# Reading an antibody interface on a bacterial TPR protein

The surface this antibody covers is mostly helical, with a short connecting loop, and it mixes charged side chains with aromatic and aliphatic ones. It belongs to a bacterial TPR repeat-containing protein, and the binder is an Fv made of heavy-chain and light-chain variable domains. Every structure and effect on binding here is a computed estimate, not a measurement.

The target: MNTQEFLRLIDKQASCPQTLPKALQALWYDKKGNWNQAHEIVQNANDLDSAWVHAYLHRQEGDLHNARYWYHRSSQPEFVGELNQEWEHITSLLLKKVNTTHGC

The starting Fv: VH: QVQLVQSGAEVKKPGSSVKVSCKASGGTFSKSVIHWVRQAPGQGLEYLGYILLEYDWTNYNEKFKGRVTITADKSTSTAYMELSSLRSEDTAVYYCARLIKIRGSYKLSYWGQGTMVTVSS VL: DVVMTQSPLSLPVTLGQPASISCRSSQSVLYYNGNTMLYWFQQRPGQSPRRLIYKVSNRASGVPDRFSGSGSGTDFTLKISRVEAEDVGVYYCMQSARVPDTFGQGTKLEIK

Structure prediction before any mutation:
Amino acid sequence: MNTQEFLRLIDKQASCPQTLPKALQALWYDKKGNWNQAHEIVQNANDLDSAWVHAYLHRQEGDLHNARYWYHRSSQPEFVGELNQEWEHITSLLLKKVNTTHGC
Amino acid sequence: QVQLVQSGAEVKKPGSSVKVSCKASGGTFSKSVIHWVRQAPGQGLEYLGYILLEYDWTNYNEKFKGRVTITADKSTSTAYMELSSLRSEDTAVYYCARLIKIRGSYKLSYWGQGTMVTVSS
Amino acid sequence: DVVMTQSPLSLPVTLGQPASISCRSSQSVLYYNGNTMLYWFQQRPGQSPRRLIYKVSNRASGVPDRFSGSGSGTDFTLKISRVEAEDVGVYYCMQSARVPDTFGQGTKLEIK
Repeated sequence: MNTQEFLRLIDKQASCPQTLPKALQALWYDKKGNWNQAHEIVQNANDLDSAWVHAYLHRQEGDLHNARYWYHRSSQPEFVGELNQEWEHITSLLLKKVNTTHGC
Repeated sequence: QVQLVQSGAEVKKPGSSVKVSCKASGGTFSKSVIHWVRQAPGQGLEYLGYILLEYDWTNYNEKFKGRVTITADKSTSTAYMELSSLRSEDTAVYYCARLIKIRGSYKLSYWGQGTMVTVSS
Repeated sequence: DVVMTQSPLSLPVTLGQPASISCRSSQSVLYYNGNTMLYWFQQRPGQSPRRLIYKVSNRASGVPDRFSGSGSGTDFTLKISRVEAEDVGVYYCMQSARVPDTFGQGTKLEIK
């Protein structure tokens, strides 16, 4: 599944596919406009990809102290660019990672 | 009522260390950011670093990295700043300042009364 | 480090007259969330600093409306429309967009 297919899924379906990694589930809910659900998912997750999405969510809300912390935890640099560009950047990388790991 | 009360003035010899305390009252301490700033006599403000209390995560001015340590004790609502290897140019008033988050933004800011640290031989 | 340069460093003013303090940053203080992280502080004689203005133009709680902040890019201004005796002190600009937070040199406001 590529980013455009993921966007079509977000547009067409009311609920997130539960087979996706937590980081991608959070990106799904954020794109649906549900910041609180996206945040809940990543704050209860322990993986580096979820920490990266967590940083993005705090950057989106304007909490620079929490965003800096979660970029540090994720080992990702602070993103330089618009919020939509960051969403697409993270989403494309995580979708490629899922495809490679699972032979998709 | 939000308040920050700092420890009293100290006189130190070069090469020693000082630890300044900053006790917070009012609001939720664990959701705060505590900043440390100093002011040498007759001079401007200089930033030392901060602690994000939710995760006990610190960020320091690189100028002071290796000499400054910022900590907190959530059970007493107290932040600490320790400066080691003291020199005469470290003579200053040391301030703590607290940021409080409201509706996803840091809108409230409070300052301690300052702590004079004098380094003299 | 971002260098913050204030002008003037000394500002004698007649009571009731306006005052203006300039602050220039060595690089943009726009943070990646679209906010300009530029602040103004007042330090009255013998007191701790207090925040006057956050994010360029927003007055902190309890700050009189005679104080206003403006600017964009790297050039910022604090204005006092009518100086009162209680306004005596040193004024600092500060940025927090880039680590570490950095202050201007300060501007000492005095009554002539």

Residues are numbered sequentially along each chain, not by an antibody convention. Each mutant is built on, and compared with, the current lead, the best design up to that point.

## Heavy-chain CDR2 and CDR3

Heavy-chain Y50 rests against target H65. Does Y50N hurt binding? Yes, it is predicted to, and the starting design remains the current lead. The mutant cannot be placed reliably on the target. Presumably a short amide is a poor substitute for a broad ring beside the histidine.

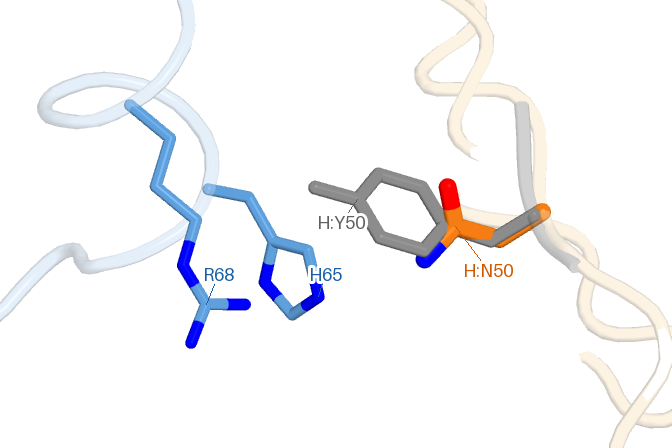
Heavy-chain Y50N is overlaid on the earlier pose, with the old side chain gray, the new one orange, and target H65 and R68 blue. In every panel, a dashed line is a polar contact in that particular model; the text follows the consensus of the predictions, so the two can differ.

Heavy-chain G104, in CDR3, only grazes target E61 and D63. Would G104R count as affinity-maturing? Yes, predicted affinity improves, and this mutant becomes the current lead. The arginine lies against target W35 and E61 and forms a salt bridge with the glutamate. Its reach and positive charge probably outweigh the loss of contact between heavy-chain Y106 and target H65.

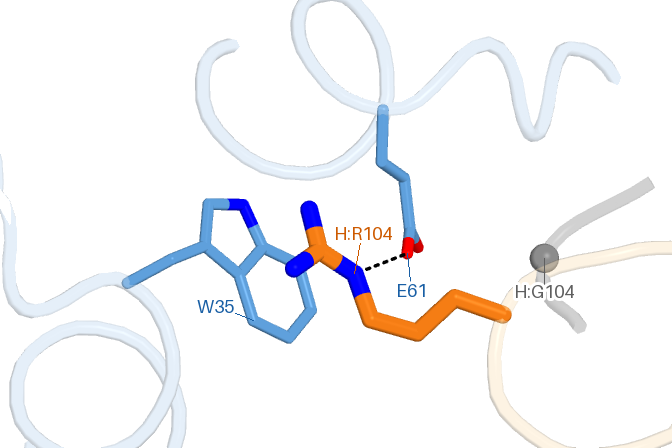
Heavy-chain G104R is shown with target W35 and E61.

## Around target L64 and H65

In the current lead, light-chain Y31 of CDR1 touches target R59 and L64 and hydrogen-bonds to target E78. What should Y31D do to complex formation? It is predicted to be strongly disfavoured, and no dependable binding arrangement emerges. Aspartate removes the ring and brings a negative charge toward a glutamate, either of which could be costly.

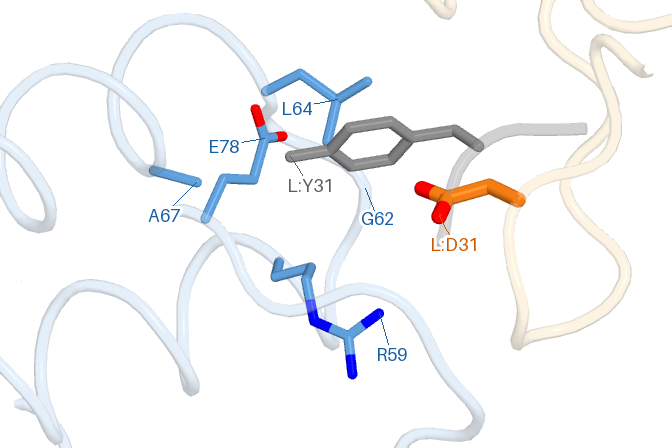
Light-chain Y31D is shown with target R59, L64 and E78.

Heavy-chain V33, in CDR1, meets target H65, while heavy-chain L52, in CDR2, covers target H65, N66 and Y69. Is complex formation favoured or disfavoured by V33A+L52N? Strongly disfavoured, the prediction says, and the docking becomes uncertain. Both mutations remove nonpolar surface around the histidine, a plausible cause, though this pair cannot tell us their separate shares.

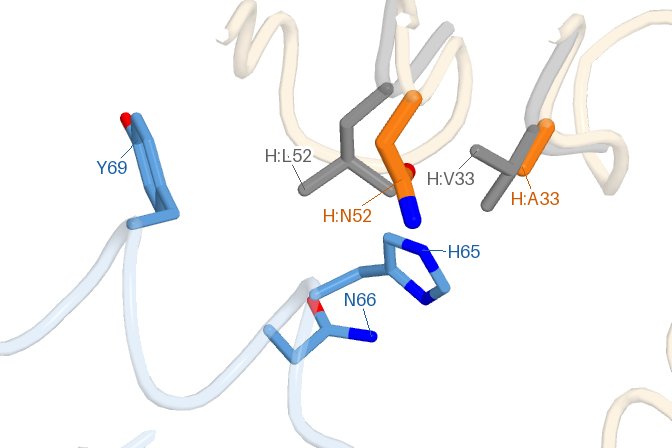
Heavy-chain V33A+L52N is overlaid on the earlier pose near target H65, N66 and Y69.

Light-chain Y31 contacts target R59, L64 and E78. Its neighbour Y32 hydrogen-bonds through its backbone to target R59 and lies across target R59, E78, F79 and V80. Does Y31R+Y32P hurt binding? Yes, predicted binding suffers greatly, with no trustworthy geometry to inspect. Arginine may be repelled by target R59, and proline may distort the loop, but the effects are entangled.

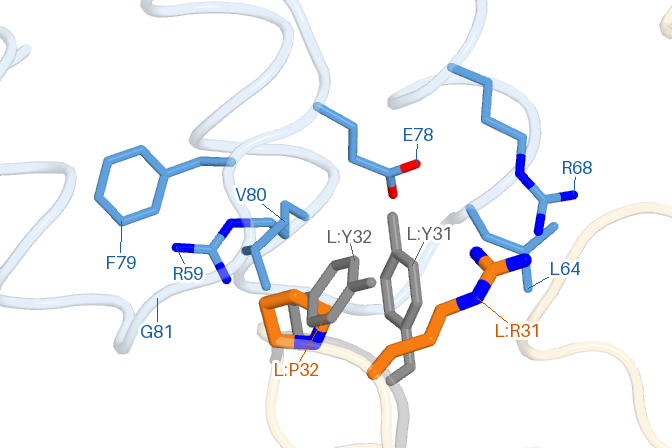
Light-chain Y31R+Y32P is overlaid on the earlier pose near target R59, L64, E78 and V80.

Take light-chain Y31 alone again, set against target R59 and L64 and bonded to target E78. Would Y31K mature affinity? No, computed affinity erodes sharply, and the complex is left poorly defined. Lysine could in principle pair with the glutamate, yet both charges now fare badly here. That suggests the site depends on tyrosine's ring, its hydroxyl, or both.

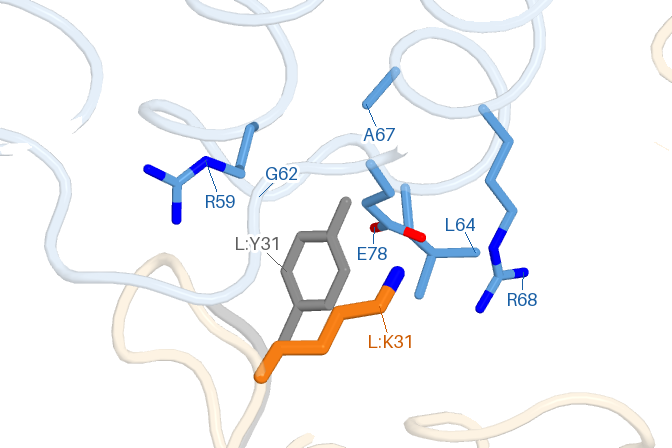
Light-chain Y31K is overlaid on the earlier pose near target R59, L64 and E78.

## The acidic patch at target E61 and D63

Heavy-chain R104 leans on target W35 and pairs with target E61. What do you expect R104L to do to complex formation? It is predicted to be disfavoured, so arginine stays. Leucine still touches target E61, but cannot form the salt bridge and no longer meets the tryptophan. Nonpolar bulk alone seems insufficient to replace a long, charged side chain.

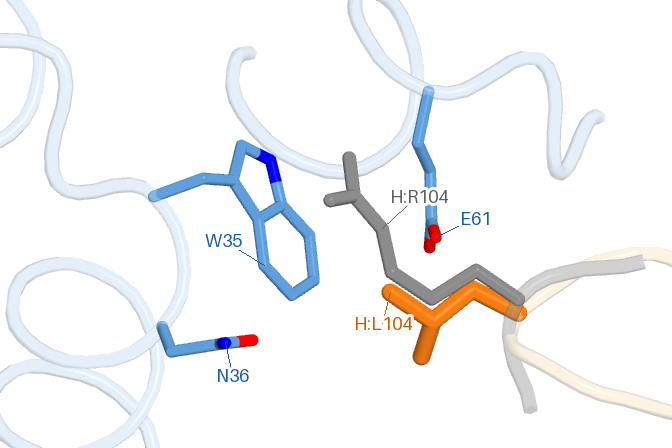
Heavy-chain R104L is shown with target W35, N36 and E61.

Heavy-chain K101, also in CDR3, forms salt bridges with target E61 and D63. Is the complex favoured or disfavoured by K101H? Heavily disfavoured, by prediction. Histidine hydrogen-bonds to target D63 and touches target H65, but the salt bridges vanish. Heavy-chain Y106 also loses target D63, and light-chain N33 loses target G62. A shorter, mostly neutral side chain probably cannot satisfy this acidic patch.

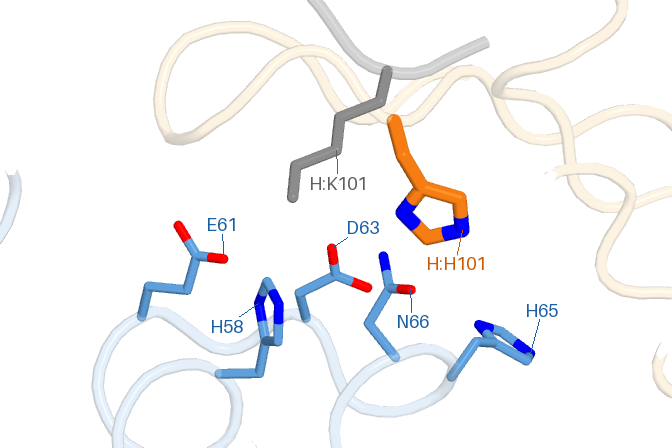
Heavy-chain K101H is shown with target E61, D63 and H65.

Stay with heavy-chain K101 and its bridges to target E61 and D63. Does K101N hurt binding? Yes, modelled binding weakens, though less than with histidine. Asparagine makes no lasting target contact, heavy-chain R104 loses target W35 and its salt bridge, and heavy-chain H35 leaves target H65. Both replacements point to a need for lysine's charge and reach, but the contacts do not explain why histidine costs more.

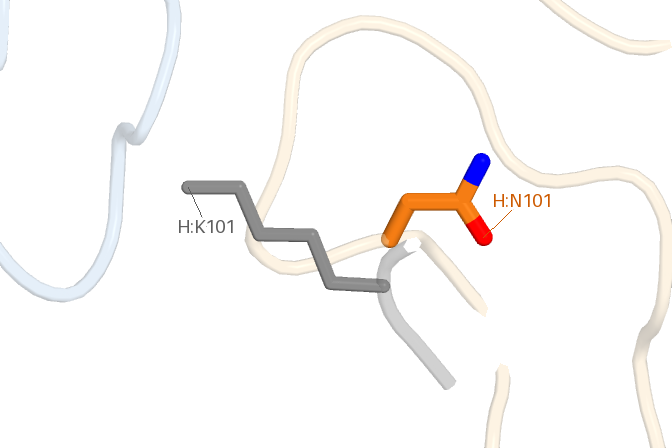
Heavy-chain K101N is shown with the earlier binder overlaid on the new pose and no target residues drawn.

Heavy-chain R104 engages target W35 and E61, while light-chain M37 sits against target G62 and L64. Would R104W+M37R be an affinity-maturing change? No, predicted affinity falls steeply, and no convincing bound structure results. Tryptophan gives up the charge beside the glutamate, while arginine introduces one beside a leucine. Either mismatch might contribute, and the current lead stands.

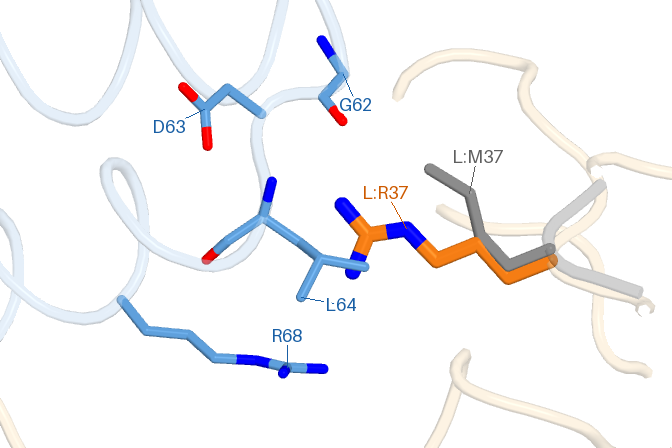
Light-chain M37R is overlaid on the earlier pose near target G62, D63 and L64.

## The helical face from target H65 to H72 and its surroundings

Heavy-chain W57, in CDR2, spans target R68, Y69 and H72, and light-chain Y32 covers target R59 and E78 through V80. What should W57Y+Y32S do to complex formation? It is predicted to be favoured, and both mutations enter the current lead.

Tyrosine keeps the tryptophan's partners. Serine gives up target E78 through V80 but retains the backbone bond to target R59 and adds a side-chain hydrogen bond to it. Meanwhile, light-chain N33 loses target G62, and light-chain V99 loses target R68. The new bond may help, but neither mutation can be credited alone.

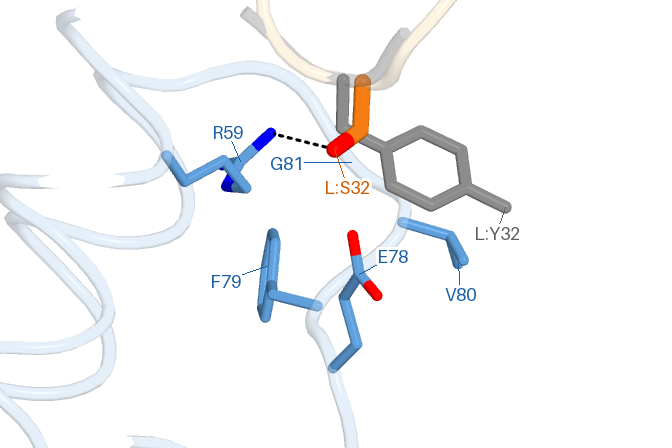
Light-chain Y32S is shown with target R59, E78, F79 and V80.

Heavy-chain V33 touches target H65, and light-chain M37 now only brushes target G62 and L64. Does V33Y+M37N favour or disfavour the complex? It strongly disfavours it in the prediction.

Tyrosine keeps target H65 and hydrogen-bonds to target D63 and the backbone of target N66. Asparagine touches target L64, and light-chain V99 regains target R68. However, heavy-chain L52 loses target H65, and light-chain S32 loses its backbone bond to target R59. Crowding by the ring or the loss of methionine's nonpolar surface may outweigh the added bonds.

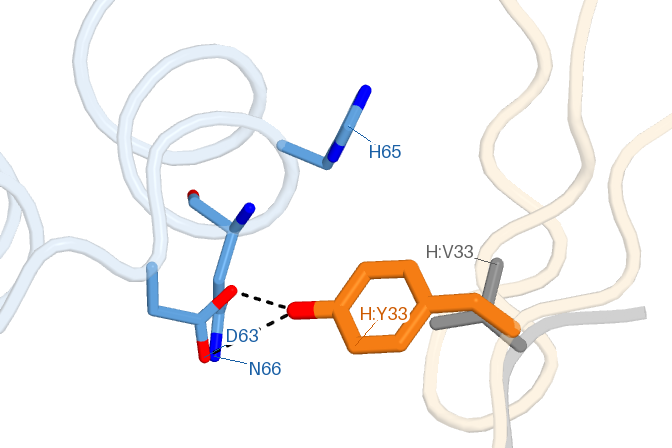
Heavy-chain V33Y is shown with target D63, H65 and N66.

Now isolate heavy-chain V33, beside target H65. Does V33A hurt binding? Yes, the predicted loss is large. Alanine keeps no consistent contact with the target. Since nothing else is mutated, valine's modest packing appears important, perhaps because it fills the space beside the histidine.

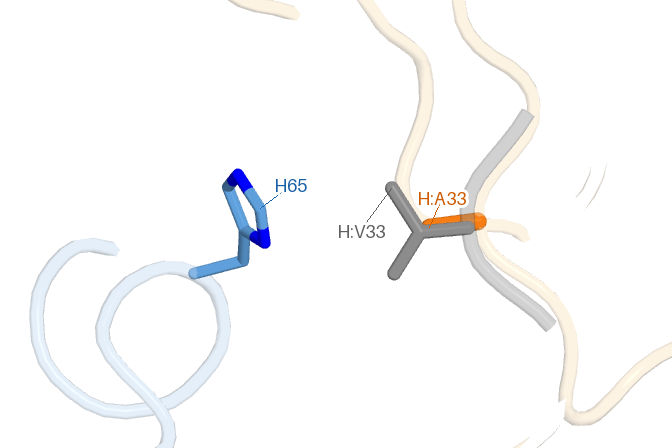
Heavy-chain V33A is shown with target H65.

Heavy-chain Y57 lies along target R68, Y69 and H72. Would Y57I mature affinity? No, affinity is expected to erode severely, and the mutant's placement is unresolved. Tryptophan and tyrosine both serve here, so a flat aromatic face probably suits these planar target groups better than a branched aliphatic chain does.

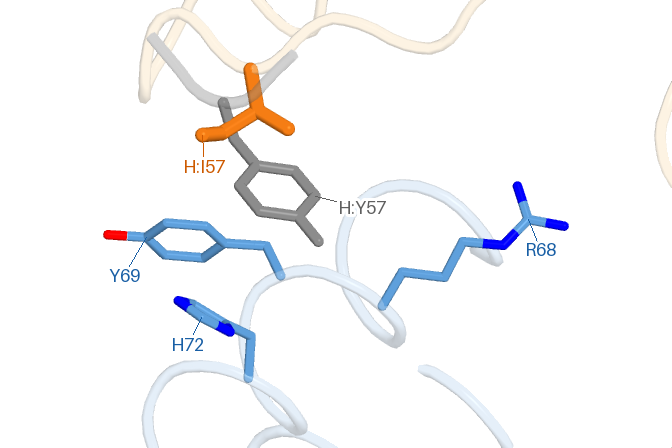
Heavy-chain Y57I is shown with target R68, Y69 and H72.

## Light-chain CDR1 and the heavy-chain rim

Heavy-chain L52 touches target H65 and N66, while light-chain Y31 holds target R59, L64 and E78. What follows for complex formation from L52R+Y31N? It is predicted to be strongly disfavoured, without a structure certain enough to read. Losing the tyrosine fits the earlier results at that position, so we cannot tell what the arginine itself does.

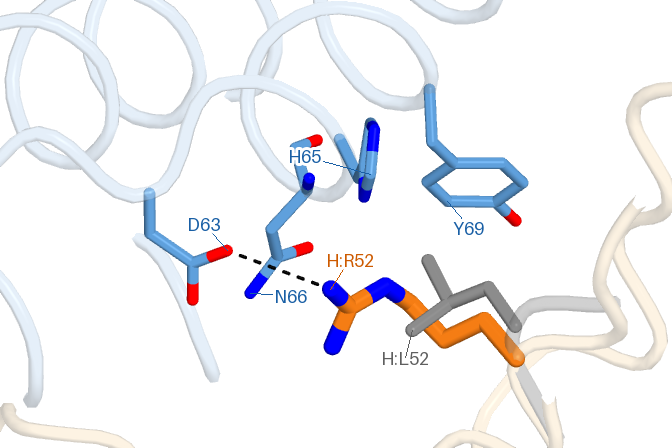
Heavy-chain L52R is shown with target D63, H65, N66 and Y69.

Return to heavy-chain V33, against target H65, and light-chain M37, skimming target G62 and L64. Is complex formation favoured or disfavoured by V33I+M37Y? Neither: it is predicted to be about unchanged, and the current lead is kept.

Isoleucine preserves the histidine contact. Tyrosine meets target G62 and L64 and hydrogen-bonds to the glycine's backbone, while light-chain N33 gains target R59 and L83. Against that, heavy-chain L52 loses target H65, heavy-chain Y57 loses target R68, and light-chain S32 loses its backbone bond to target R59. The gains and losses may simply cancel.

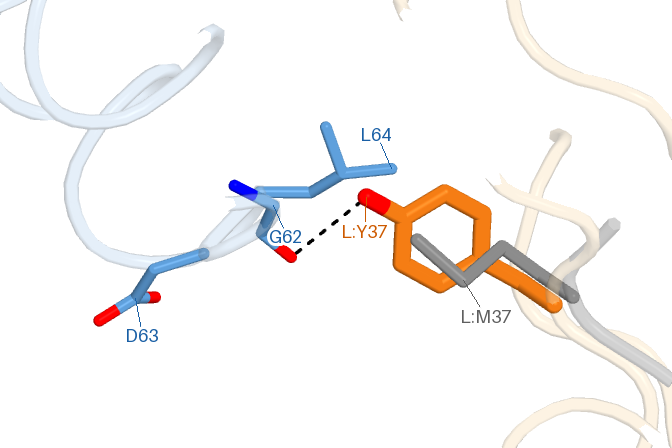
Light-chain M37Y is shown with target G62, D63 and L64.

Light-chain N33 rests on target Q60. Does N33G hurt binding? No, it is predicted to help, and this mutant becomes the current lead. Glycine itself hardly reaches target L83. Its neighbour, light-chain S32, now touches that leucine and trades the bond from its own backbone for one to the backbone of target R59. Heavy-chain H35 also gains a hydrogen bond to target H65. Glycine's backbone freedom plausibly lets the loop settle more comfortably.

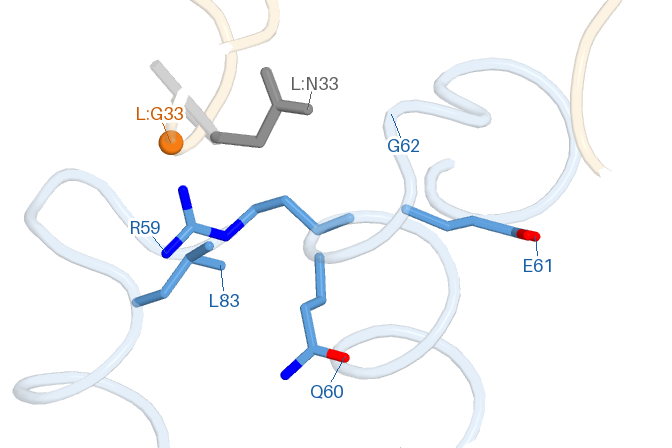
Light-chain N33G is shown with target R59, Q60 and L83.

Heavy-chain H35 touches and hydrogen-bonds to target H65, while heavy-chain Y55 lies against target Y69 and W70. Would H35F+Y55S be affinity-maturing? No, modelled affinity declines. Phenylalanine keeps the packing but cannot make the bond, and serine reaches only target Y69. Either loss could be responsible, and a new hydrogen bond from heavy-chain Y50 to target R68 apparently does not compensate.

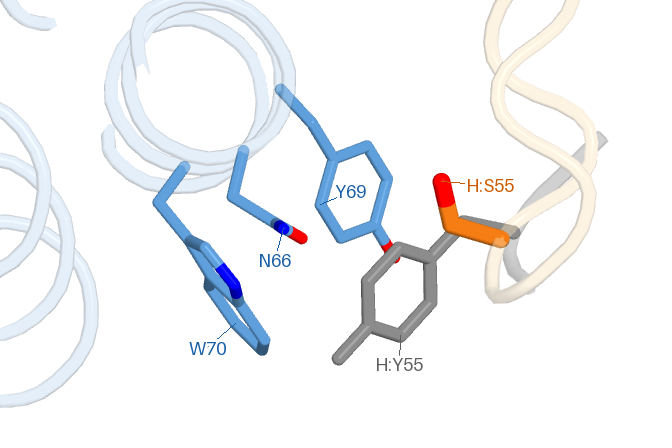
Heavy-chain Y55S is shown with target N66, Y69 and W70.

## The interface as a whole

The best design overall carries heavy-chain W57Y+G104R and light-chain Y32S+N33G. It is predicted to bind far better than the starting Fv, and its interface is modelled with confidence.

Its sequence: VH: QVQLVQSGAEVKKPGSSVKVSCKASGGTFSKSVIHWVRQAPGQGLEYLGYILLEYDYTNYNEKFKGRVTITADKSTSTAYMELSSLRSEDTAVYYCARLIKIRRSYKLSYWGQGTMVTVSS VL: DVVMTQSPLSLPVTLGQPASISCRSSQSVLYSGGNTMLYWFQQRPGQSPRRLIYKVSNRASGVPDRFSGSGSGTDFTLKISRVEAEDVGVYYCMQSARVPDTFGQGTKLEIK

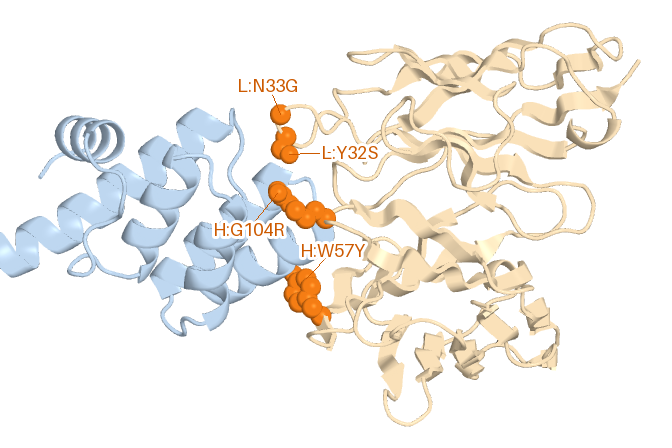
The whole final complex shows the target in pale blue, the binder in pale orange, and the side chains that differ from the start as orange spheres.

So what does this target want from a binder? At target E61 and D63, the predictions favour long, positive side chains: heavy-chain K101 and R104, the latter also reaching target W35. Around target H65 they favour close packing, with a branched aliphatic residue at heavy-chain 33 and a ring at heavy-chain 50. Heavy-chain H35, L52 and Y55 seem worth keeping, although they are varied only in pairs.

The predictions also favour an aromatic at heavy-chain 57, facing target R68, Y69 and H72, and tyrosine at light-chain 31, among target R59, L64 and E78. Beside that tyrosine, small residues do well: glycine at light-chain 33 and, on paired evidence only, serine at light-chain 32.

What they discourage is a charge at light-chain 31, neutral replacements for the basic residues of heavy-chain CDR3, and trimming the side chains around target H65. An added hydrogen bond is no guarantee of better predicted binding when existing packing or salt bridges are lost with it.